# Side-chain changes in a nanobody designed against an anti-sigma factor antagonist

The target is an anti-sigma factor antagonist from Thermoleophilia, or possibly one domain of it.

Target sequence: MRRLRRRRGSLGSVTILEFETREQADRACVALRGELDLSTAEKVERELHRIEKTGTKLVVLDLSALTFLDSTGLRLIVGADQRARRSDRRLAVVRGPATIQRVFTITKLDERLEMVDSAGQV

Starting nanobody, numbered sequentially along the chain: DVQLQASGGGSVQAGGSLRLSCVASQNISDFYILGWYRQVPGSQRERVALIFGSSIDYAGSVEGRFTISRDNAKNSIYLQMNNLKPEDSAVYYCRALGDRSYWGQGTQVTVSS

Structure prediction before any mutation:
Amino acid sequence: MRRLRRRRGSLGSVTILEFETREQADRACVALRGELDLSTAEKVERELHRIEKTGTKLVVLDLSALTFLDSTGLRLIVGADQRARRSDRRLAVVRGPATIQRVFTITKLDERLEMVDSAGQV
Amino acid sequence: DVQLQASGGGSVQAGGSLRLSCVASQNISDFYILGWYRQVPGSQRERVALIFGSSIDYAGSVEGRFTISRDNAKNSIYLQMNNLKPEDSAVYYCRALGDRSYWGQGTQVTVSS
Repeated sequence: MRRLRRRRGSLGSVTILEFETREQADRACVALRGELDLSTAEKVERELHRIEKTGTKLVVLDLSALTFLDSTGLRLIVGADQRARRSDRRLAVVRGPATIQRVFTITKLDERLEMVDSAGQV
Repeated sequence: DVQLQASGGGSVQAGGSLRLSCVASQNISDFYILGWYRQVPGSQRERVALIFGSSIDYAGSVEGRFTISRDNAKNSIYLQMNNLKPEDSAVYYCRALGDRSYWGQGTQVTVSS
């Protein structure tokens, strides 16, 4: 029987970013809601590192409910991609709203990352 | 720039087999992810089978029936499709993901009842 775990995180007394982690046998999905920036990135990065240590072969980072992304948040995503490539893991990124996706298009990271339109495409 | 040429599609009755091939214009060992996707008109492309590092990942709907493989000497990836069902009918696309993503032109698979 496949074990299914759900994990929800929020940031202390300032709730400008929420995330929900759903873990399955062969994948973990981290869905972000709100703003990913200098003040919120550390908790998301800790969750990604925790998931990576479980040995999962697929991490899905869902940006569809993200409302803001700055250079700190972008570096977090780039770092996760680099770790996945070095560890023979797959990182798939569900596209965010158009304003978020412009950051990826301008930096050409949308060409490097495995980006999908929905979690079902993973 | 990388070119991918997909072939091997066709029409077959349910229960039949097909083998898809995809030839890359450069060394396939240079890519992070190699694989096959499929698309039915009006739907999003969906993952069928991927190779990344020493790992292989199959969509649940095809596991046990489809086998992805690679031949580095021929710069090719393959998809052996056995026990085909009508729901497998789609355009199949090969993909190579390295520093950027490359897609083949697609090959049609049609499975009749």

All structures and effects described here come from computation, and none has been measured experimentally.

## CDR3 and the helix at target Glu111 and Arg112

Modeling suggests that, upon D99E, the binder gains affinity for the target. Asp99 in CDR3 forms a salt bridge with target Arg112, and Glu99 keeps it, although binder Leu97 loses its packing against target Glu114. Glutamate carries the same charge on a chain one methylene longer, so it may reach the arginine with less strain. This variant becomes the working design.

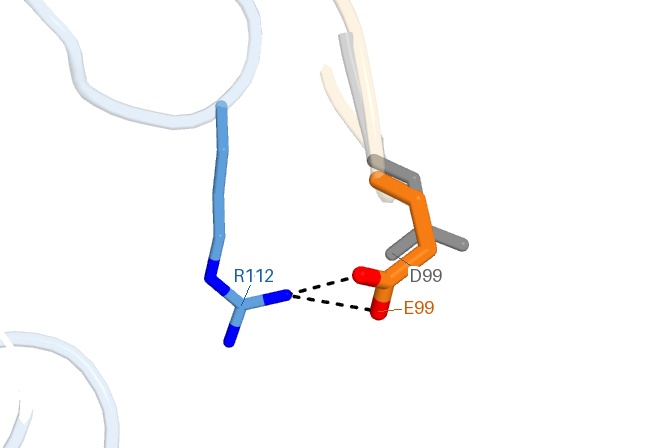
The D99E change beside target Arg112, with the old side chain in gray, the new one in orange and the target in blue. Each close-up shows one of several predicted models, with close polar atoms joined by dashes; a bond that most other predictions lack is treated as absent in the text.

Predicted binding by the R100N variant falls far behind that of the working design. Arg100 in CDR3 only grazes target Glu111 and Arg112, yet with asparagine there the binder cannot be placed reliably. Such light contacts hardly explain the loss, though a long, positive side chain may be useful near Glu111.

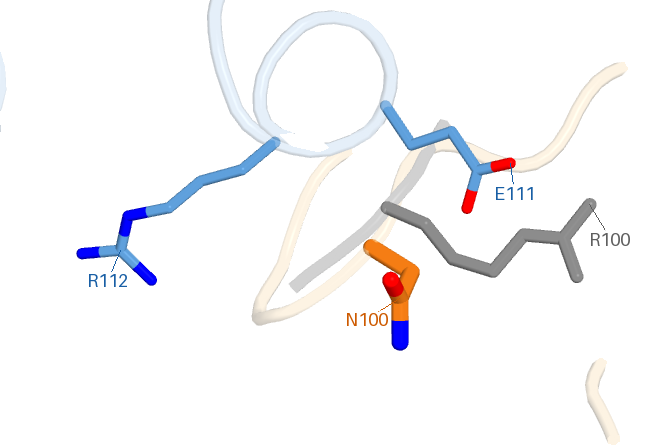
The R100N change with target Glu111 and Arg112.

E99W is predicted to weaken binding to the target greatly. Tryptophan still lies against target Arg112, but the salt bridge is gone. Aromatic rings often pair well with arginine, yet here packing appears to be a poor substitute for an opposite charge.

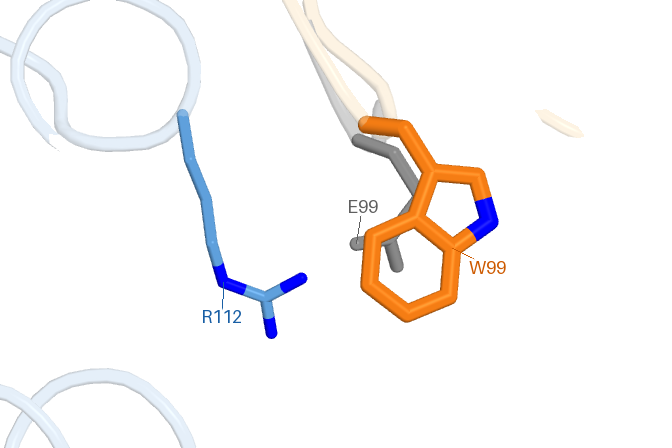
The E99W change next to target Arg112.

## CDR1 and CDR3 around target Arg85 and Arg112

With Y32R, the modeled complex seems much more loosely bound. Tyr32 in CDR1 rests against target Arg85 and Arg89 and hydrogen bonds to the backbone of Arg89 and Leu91. The arginine variant has no dependable binding geometry. A reasonable inference is that it suffers both from losing the tyrosine and from bringing a positive charge to a patch already rich in arginine.

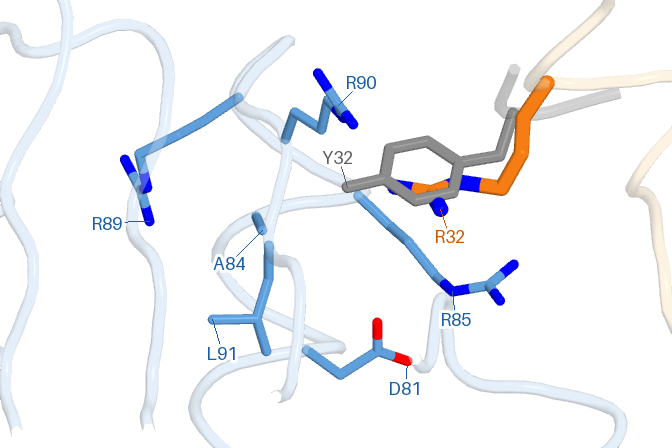
The Y32R change among target Asp81, Ala84, Arg85, Arg89, Arg90 and Leu91.

Back in CDR3, modeling suggests that E99I costs the binder affinity. Isoleucine gives up the salt bridge to target Arg112 and makes only glancing contact with that residue and Arg85. The penalty is smaller than with tryptophan, but both results suggest that position 99 needs an acid.

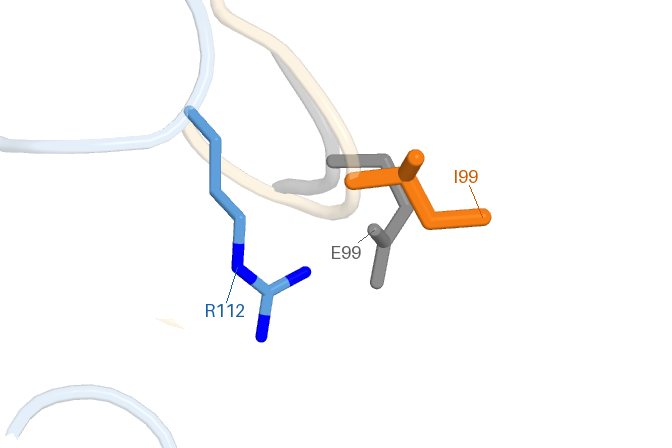
The E99I change beside target Arg112.

Binding by the G98D variant is predicted to trail that of the working design by a wide margin. Gly98 in CDR3 hydrogen bonds through its backbone to target Arg85. Aspartate keeps that bond and adds a salt bridge to the same arginine, while binder Phe52 picks up packing against target Asp88.

The contacts alone would suggest a gain, so they do not explain the result. Glycine can adopt backbone angles that are costly for other residues, and the loop may rely on that freedom.

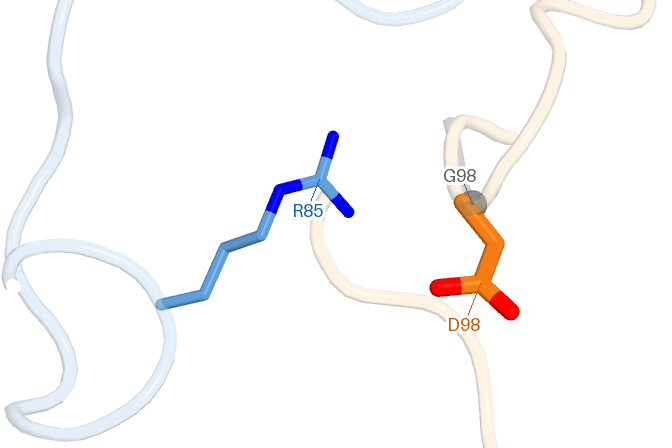
The G98D change with target Arg85.

Y32N is expected to weaken binding sharply. Asparagine touches target Arg85 and hydrogen bonds to it, and binder Phe52 gains contact with target Asp88. However, the tyrosine's packing against Arg89 and its bonds to the backbone of Arg89 and Leu91 are lost. A small polar side chain probably cannot span the gap from the Arg85 helix to that stretch of backbone.

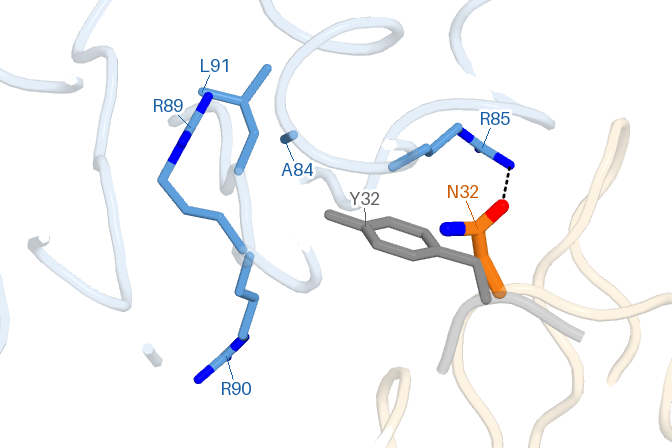
The Y32N change with target Ala84, Arg85, Arg89, Arg90 and Leu91.

With R100M, the computed complex looks far less tightly bound. Methionine packs against target Glu111, which the arginine only brushed, but binder Tyr32 loses its packing with target Arg89 and its bond to the Leu91 backbone. Both a short polar residue and a long nonpolar one fare badly at position 100, which points to the positive charge as the useful feature.

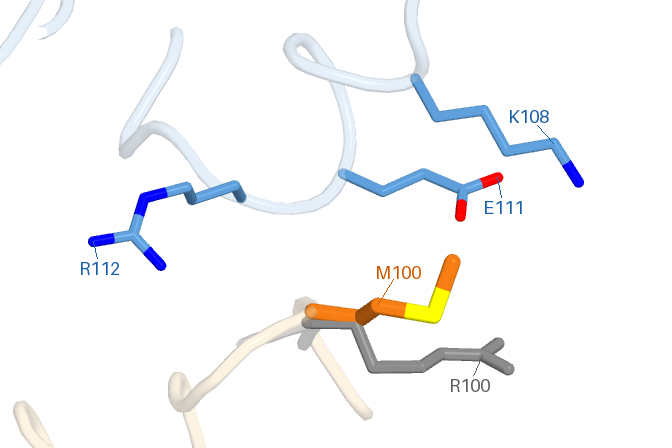
The R100M change near target Lys108, Glu111 and Arg112.

## CDR2 and CDR1 along target Asp88 to Leu91

Modeling suggests that, upon G53R, the binder loses affinity. Gly53 in CDR2 scarcely reaches target Asp88. Arginine packs against that residue and hydrogen bonds to the backbone of target Arg85 and Ser87, and binder Phe52 also gains contact with Asp88.

In exchange, binder Tyr32 loses its packing and backbone bond with target Arg89, and framework Gln44 loses its hydrogen bond to target Gln121. The added bulk may shift the binder away from contacts worth more than the new ones.

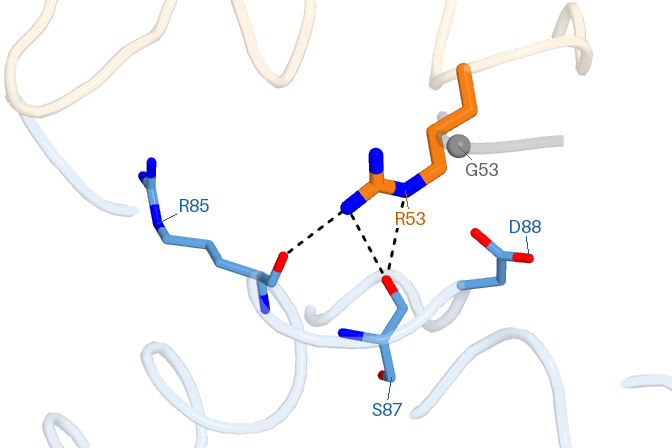
The G53R change with target Arg85, Ser87 and Asp88.

Predicted binding by the Y32F variant is far below that of the working design. Phenylalanine keeps the ring and lacks only the hydroxyl, yet no trustworthy arrangement of the complex emerges. That hydroxyl is the only group with which the tyrosine side chain can hydrogen bond to the backbone of target Arg89 and Leu91, so those bonds look central to its role.

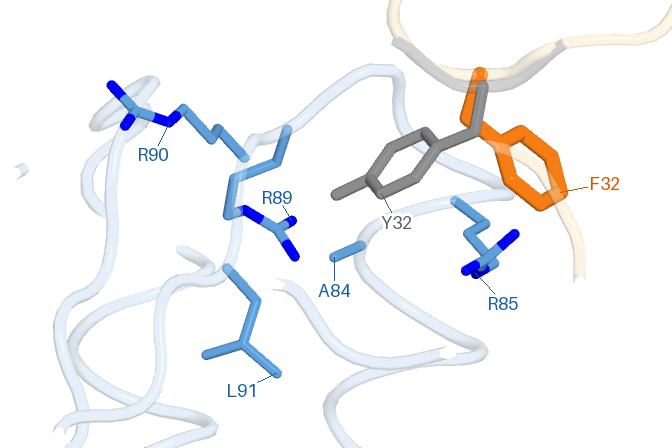
The Y32F variant laid onto the earlier design's pose, with target Ala84, Arg85, Arg89, Arg90 and Leu91.

F52L is predicted to weaken binding severely. Phe52 in CDR2 lies against target Arg89 and Arg90, where a loop runs into a strand, and with leucine the binder's placement becomes uncertain. Hydrophobicity alone is apparently not enough. A flat ring probably offers these arginines a better surface than a branched aliphatic chain does.

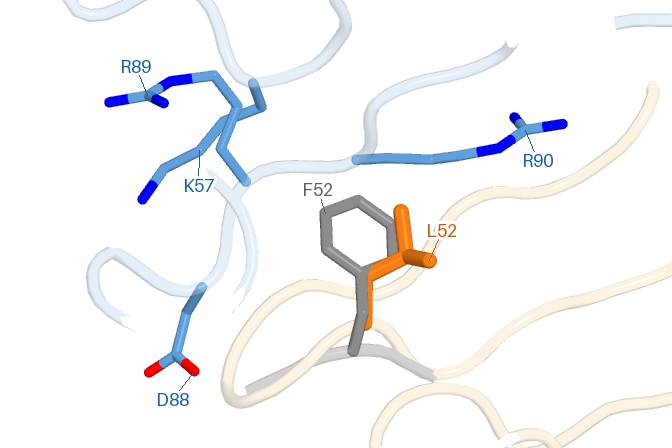
The F52L variant laid onto the earlier design's pose, with target Lys57, Asp88, Arg89 and Arg90.

With F52Y, the modeled complex seems more tightly bound. Tyrosine packs against target Arg89 and Arg90 just as phenylalanine does, so no new contact accounts for the gain. It may help that the ring is preserved while the hydroxyl makes its edge more compatible with charged surroundings. The change is kept, and the working design is now D99E+F52Y.

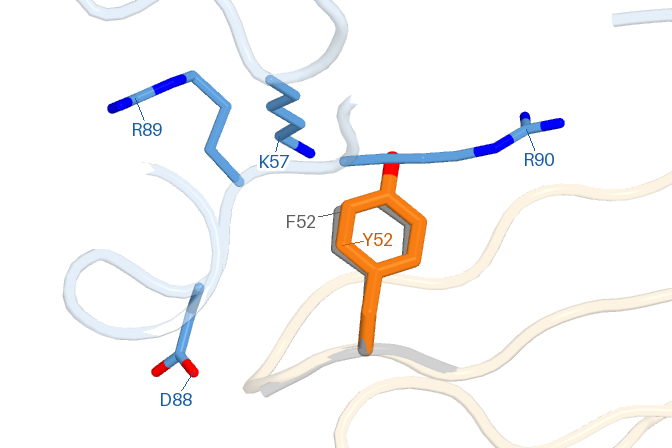
The F52Y change beside target Lys57, Asp88, Arg89 and Arg90.

On this background, modeling suggests that Y32L costs the binder a great deal of affinity. The variant has no well-defined position on the target, so its contacts cannot be read. Leucine has neither a flat face for target Arg85 and Arg89 nor a polar tip for the nearby backbone, which is the likely problem.

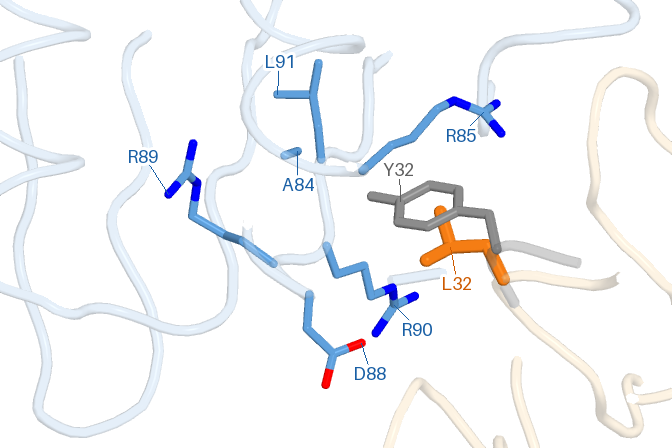
The Y32L change among target Ala84, Arg85, Asp88, Arg89, Arg90 and Leu91.

When Y32R is made with Tyr52 in place, predicted binding lags far behind that of the working design. As before, the tyrosine's packing and backbone bonds are given up, and no reliable pose results. The improvement in CDR2 evidently does not make position 32 more tolerant of arginine.

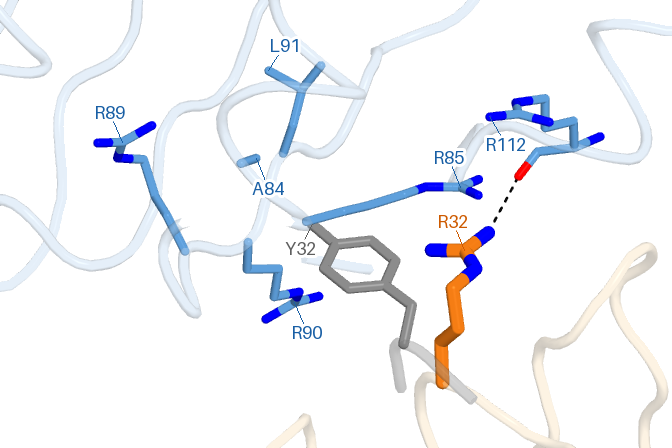
The Y32R change with target Ala84, Arg85, Arg89, Arg90, Leu91 and Arg112.

## Around target Lys57 and the strand at Arg90 and Leu91

S55E is predicted to weaken binding to the target. Ser55 in CDR2 has only marginal contact with target Lys57. Glutamate packs against that lysine without forming a salt bridge, and binder Gln44 gains contact with target Asp117. One possibility is that the carboxylate loses some hydration without getting a proper charge pair in return.

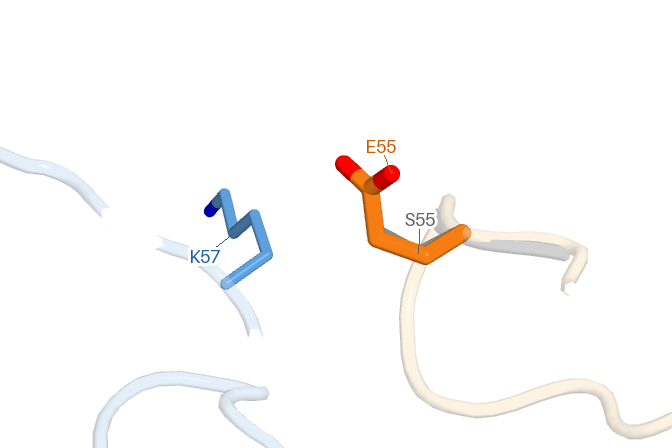
The S55E change next to target Lys57.

With D57Y, the computed complex seems much more loosely bound. Binder Asp57 in CDR2 forms a salt bridge with target Arg90, whereas tyrosine packs against target Val122 instead. Framework Arg47 trades its hydrogen bond to the Val122 backbone for a salt bridge with target Glu114. Binder Gln44 also loses its bond to target Gln121, and Tyr52 comes off target Arg89. Replacing the acid with a ring appears to disturb this whole side of the interface.

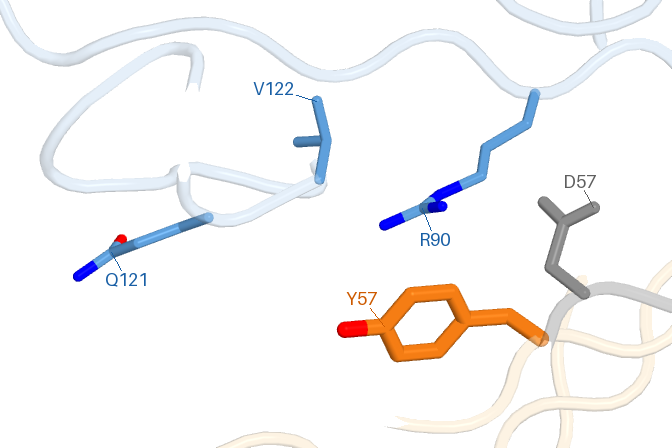
The D57Y change with target Arg90, Gln121 and Val122.

Modeling suggests that, upon D57W, the binder loses affinity, though less than with tyrosine. Tryptophan likewise exchanges the Arg90 salt bridge for packing against target Val122, and the bonds from binder Gln44 and Arg47 to target Gln121 and Val122 again disappear. Binder Tyr32 also loses its packing against target Arg89.

In return, binder Ile33 packs against target Glu114, while Arg47 pairs with Glu114 and hydrogen bonds to the backbone of target Met115. These additions may soften the loss, but neither aromatic residue matches the aspartate.

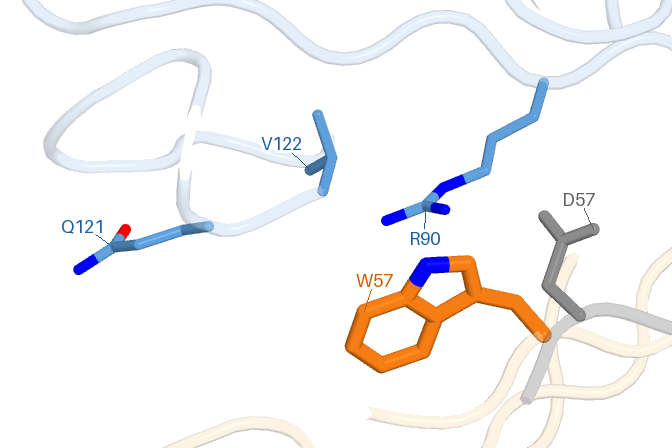
The D57W change with target Arg90, Gln121 and Val122.

In CDR1, binding by the Y32G variant is predicted to fall far short of the working design's. Glycine removes the side chain that lies against target Arg85 and Arg89 and reaches the backbone at Arg89 and Leu91, and the binder can no longer be positioned with confidence. Extra loop flexibility may contribute, but loss of the tyrosine is what all the variants at this position share.

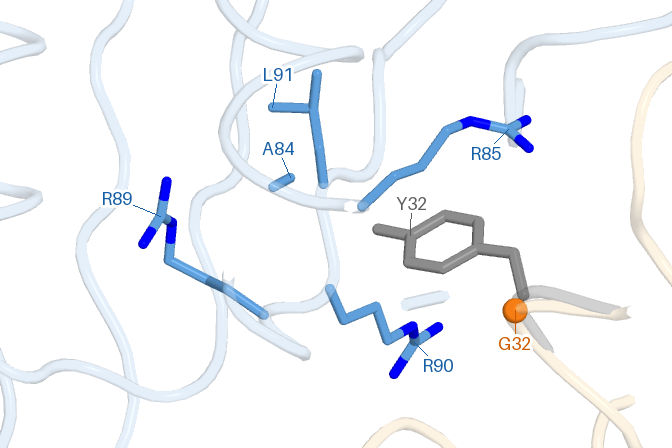
The Y32G variant laid onto the earlier design's pose, with target Ala84, Arg85, Arg89, Arg90 and Leu91.

## The interface as a whole

The best design overall is D99E+F52Y. It is predicted to bind far better than the starting nanobody, although confidence in its modeled interface is only moderate.

Final sequence: DVQLQASGGGSVQAGGSLRLSCVASQNISDFYILGWYRQVPGSQRERVALIYGSSIDYAGSVEGRFTISRDNAKNSIYLQMNNLKPEDSAVYYCRALGERSYWGQGTQVTVSS

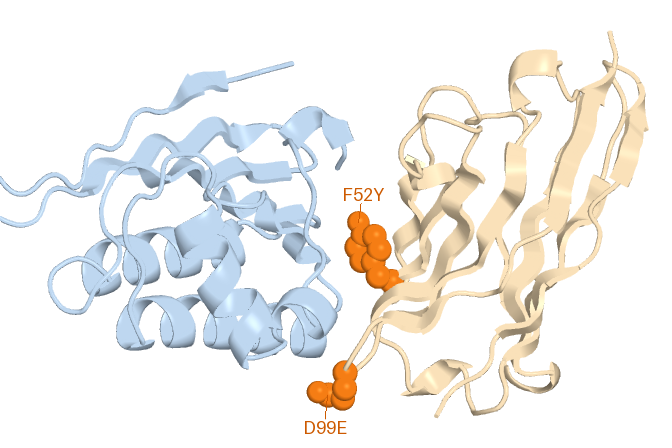
The whole final complex, with the target in pale blue, the binder in pale orange and the side chains changed by D99E+F52Y as orange spheres.

The target presents an arginine-rich surface, and the predictions favor meeting it with aromatic rings and well-placed acids. Binder position 32 calls for tyrosine, whose ring lies against target Arg85 and Arg89 while its hydroxyl reaches the target backbone. Arginine, asparagine, phenylalanine, leucine and glycine all bring large predicted losses there. Position 52 favors a ring against target Arg89 and Arg90, with tyrosine ahead of phenylalanine and leucine far behind.

For charge pairing, the models favor binder Asp57 opposite target Arg90, and an acid at position 99, preferably glutamate, opposite target Arg112. They also favor keeping Arg100, which forms a salt bridge with target Glu111 in the final model, and Gly98, whose backbone bonds to target Arg85.

Other binder contacts are present but untested by substitution. Ile33 and Leu50 pack against target Arg90, Leu97 again touches target Glu114, and Ser101 makes a backbone bond with target Glu111. Framework Gln44 and Arg47 hydrogen bond to target Gln121 and Val122, respectively.

The predictions argue against trading salt bridges for hydrophobic bulk, and against adding charged side chains simply because a partner is nearby, as G53R, S55E and G98D illustrate. What they favor on this surface is conservative change that preserves an existing interaction while adjusting its reach or polarity.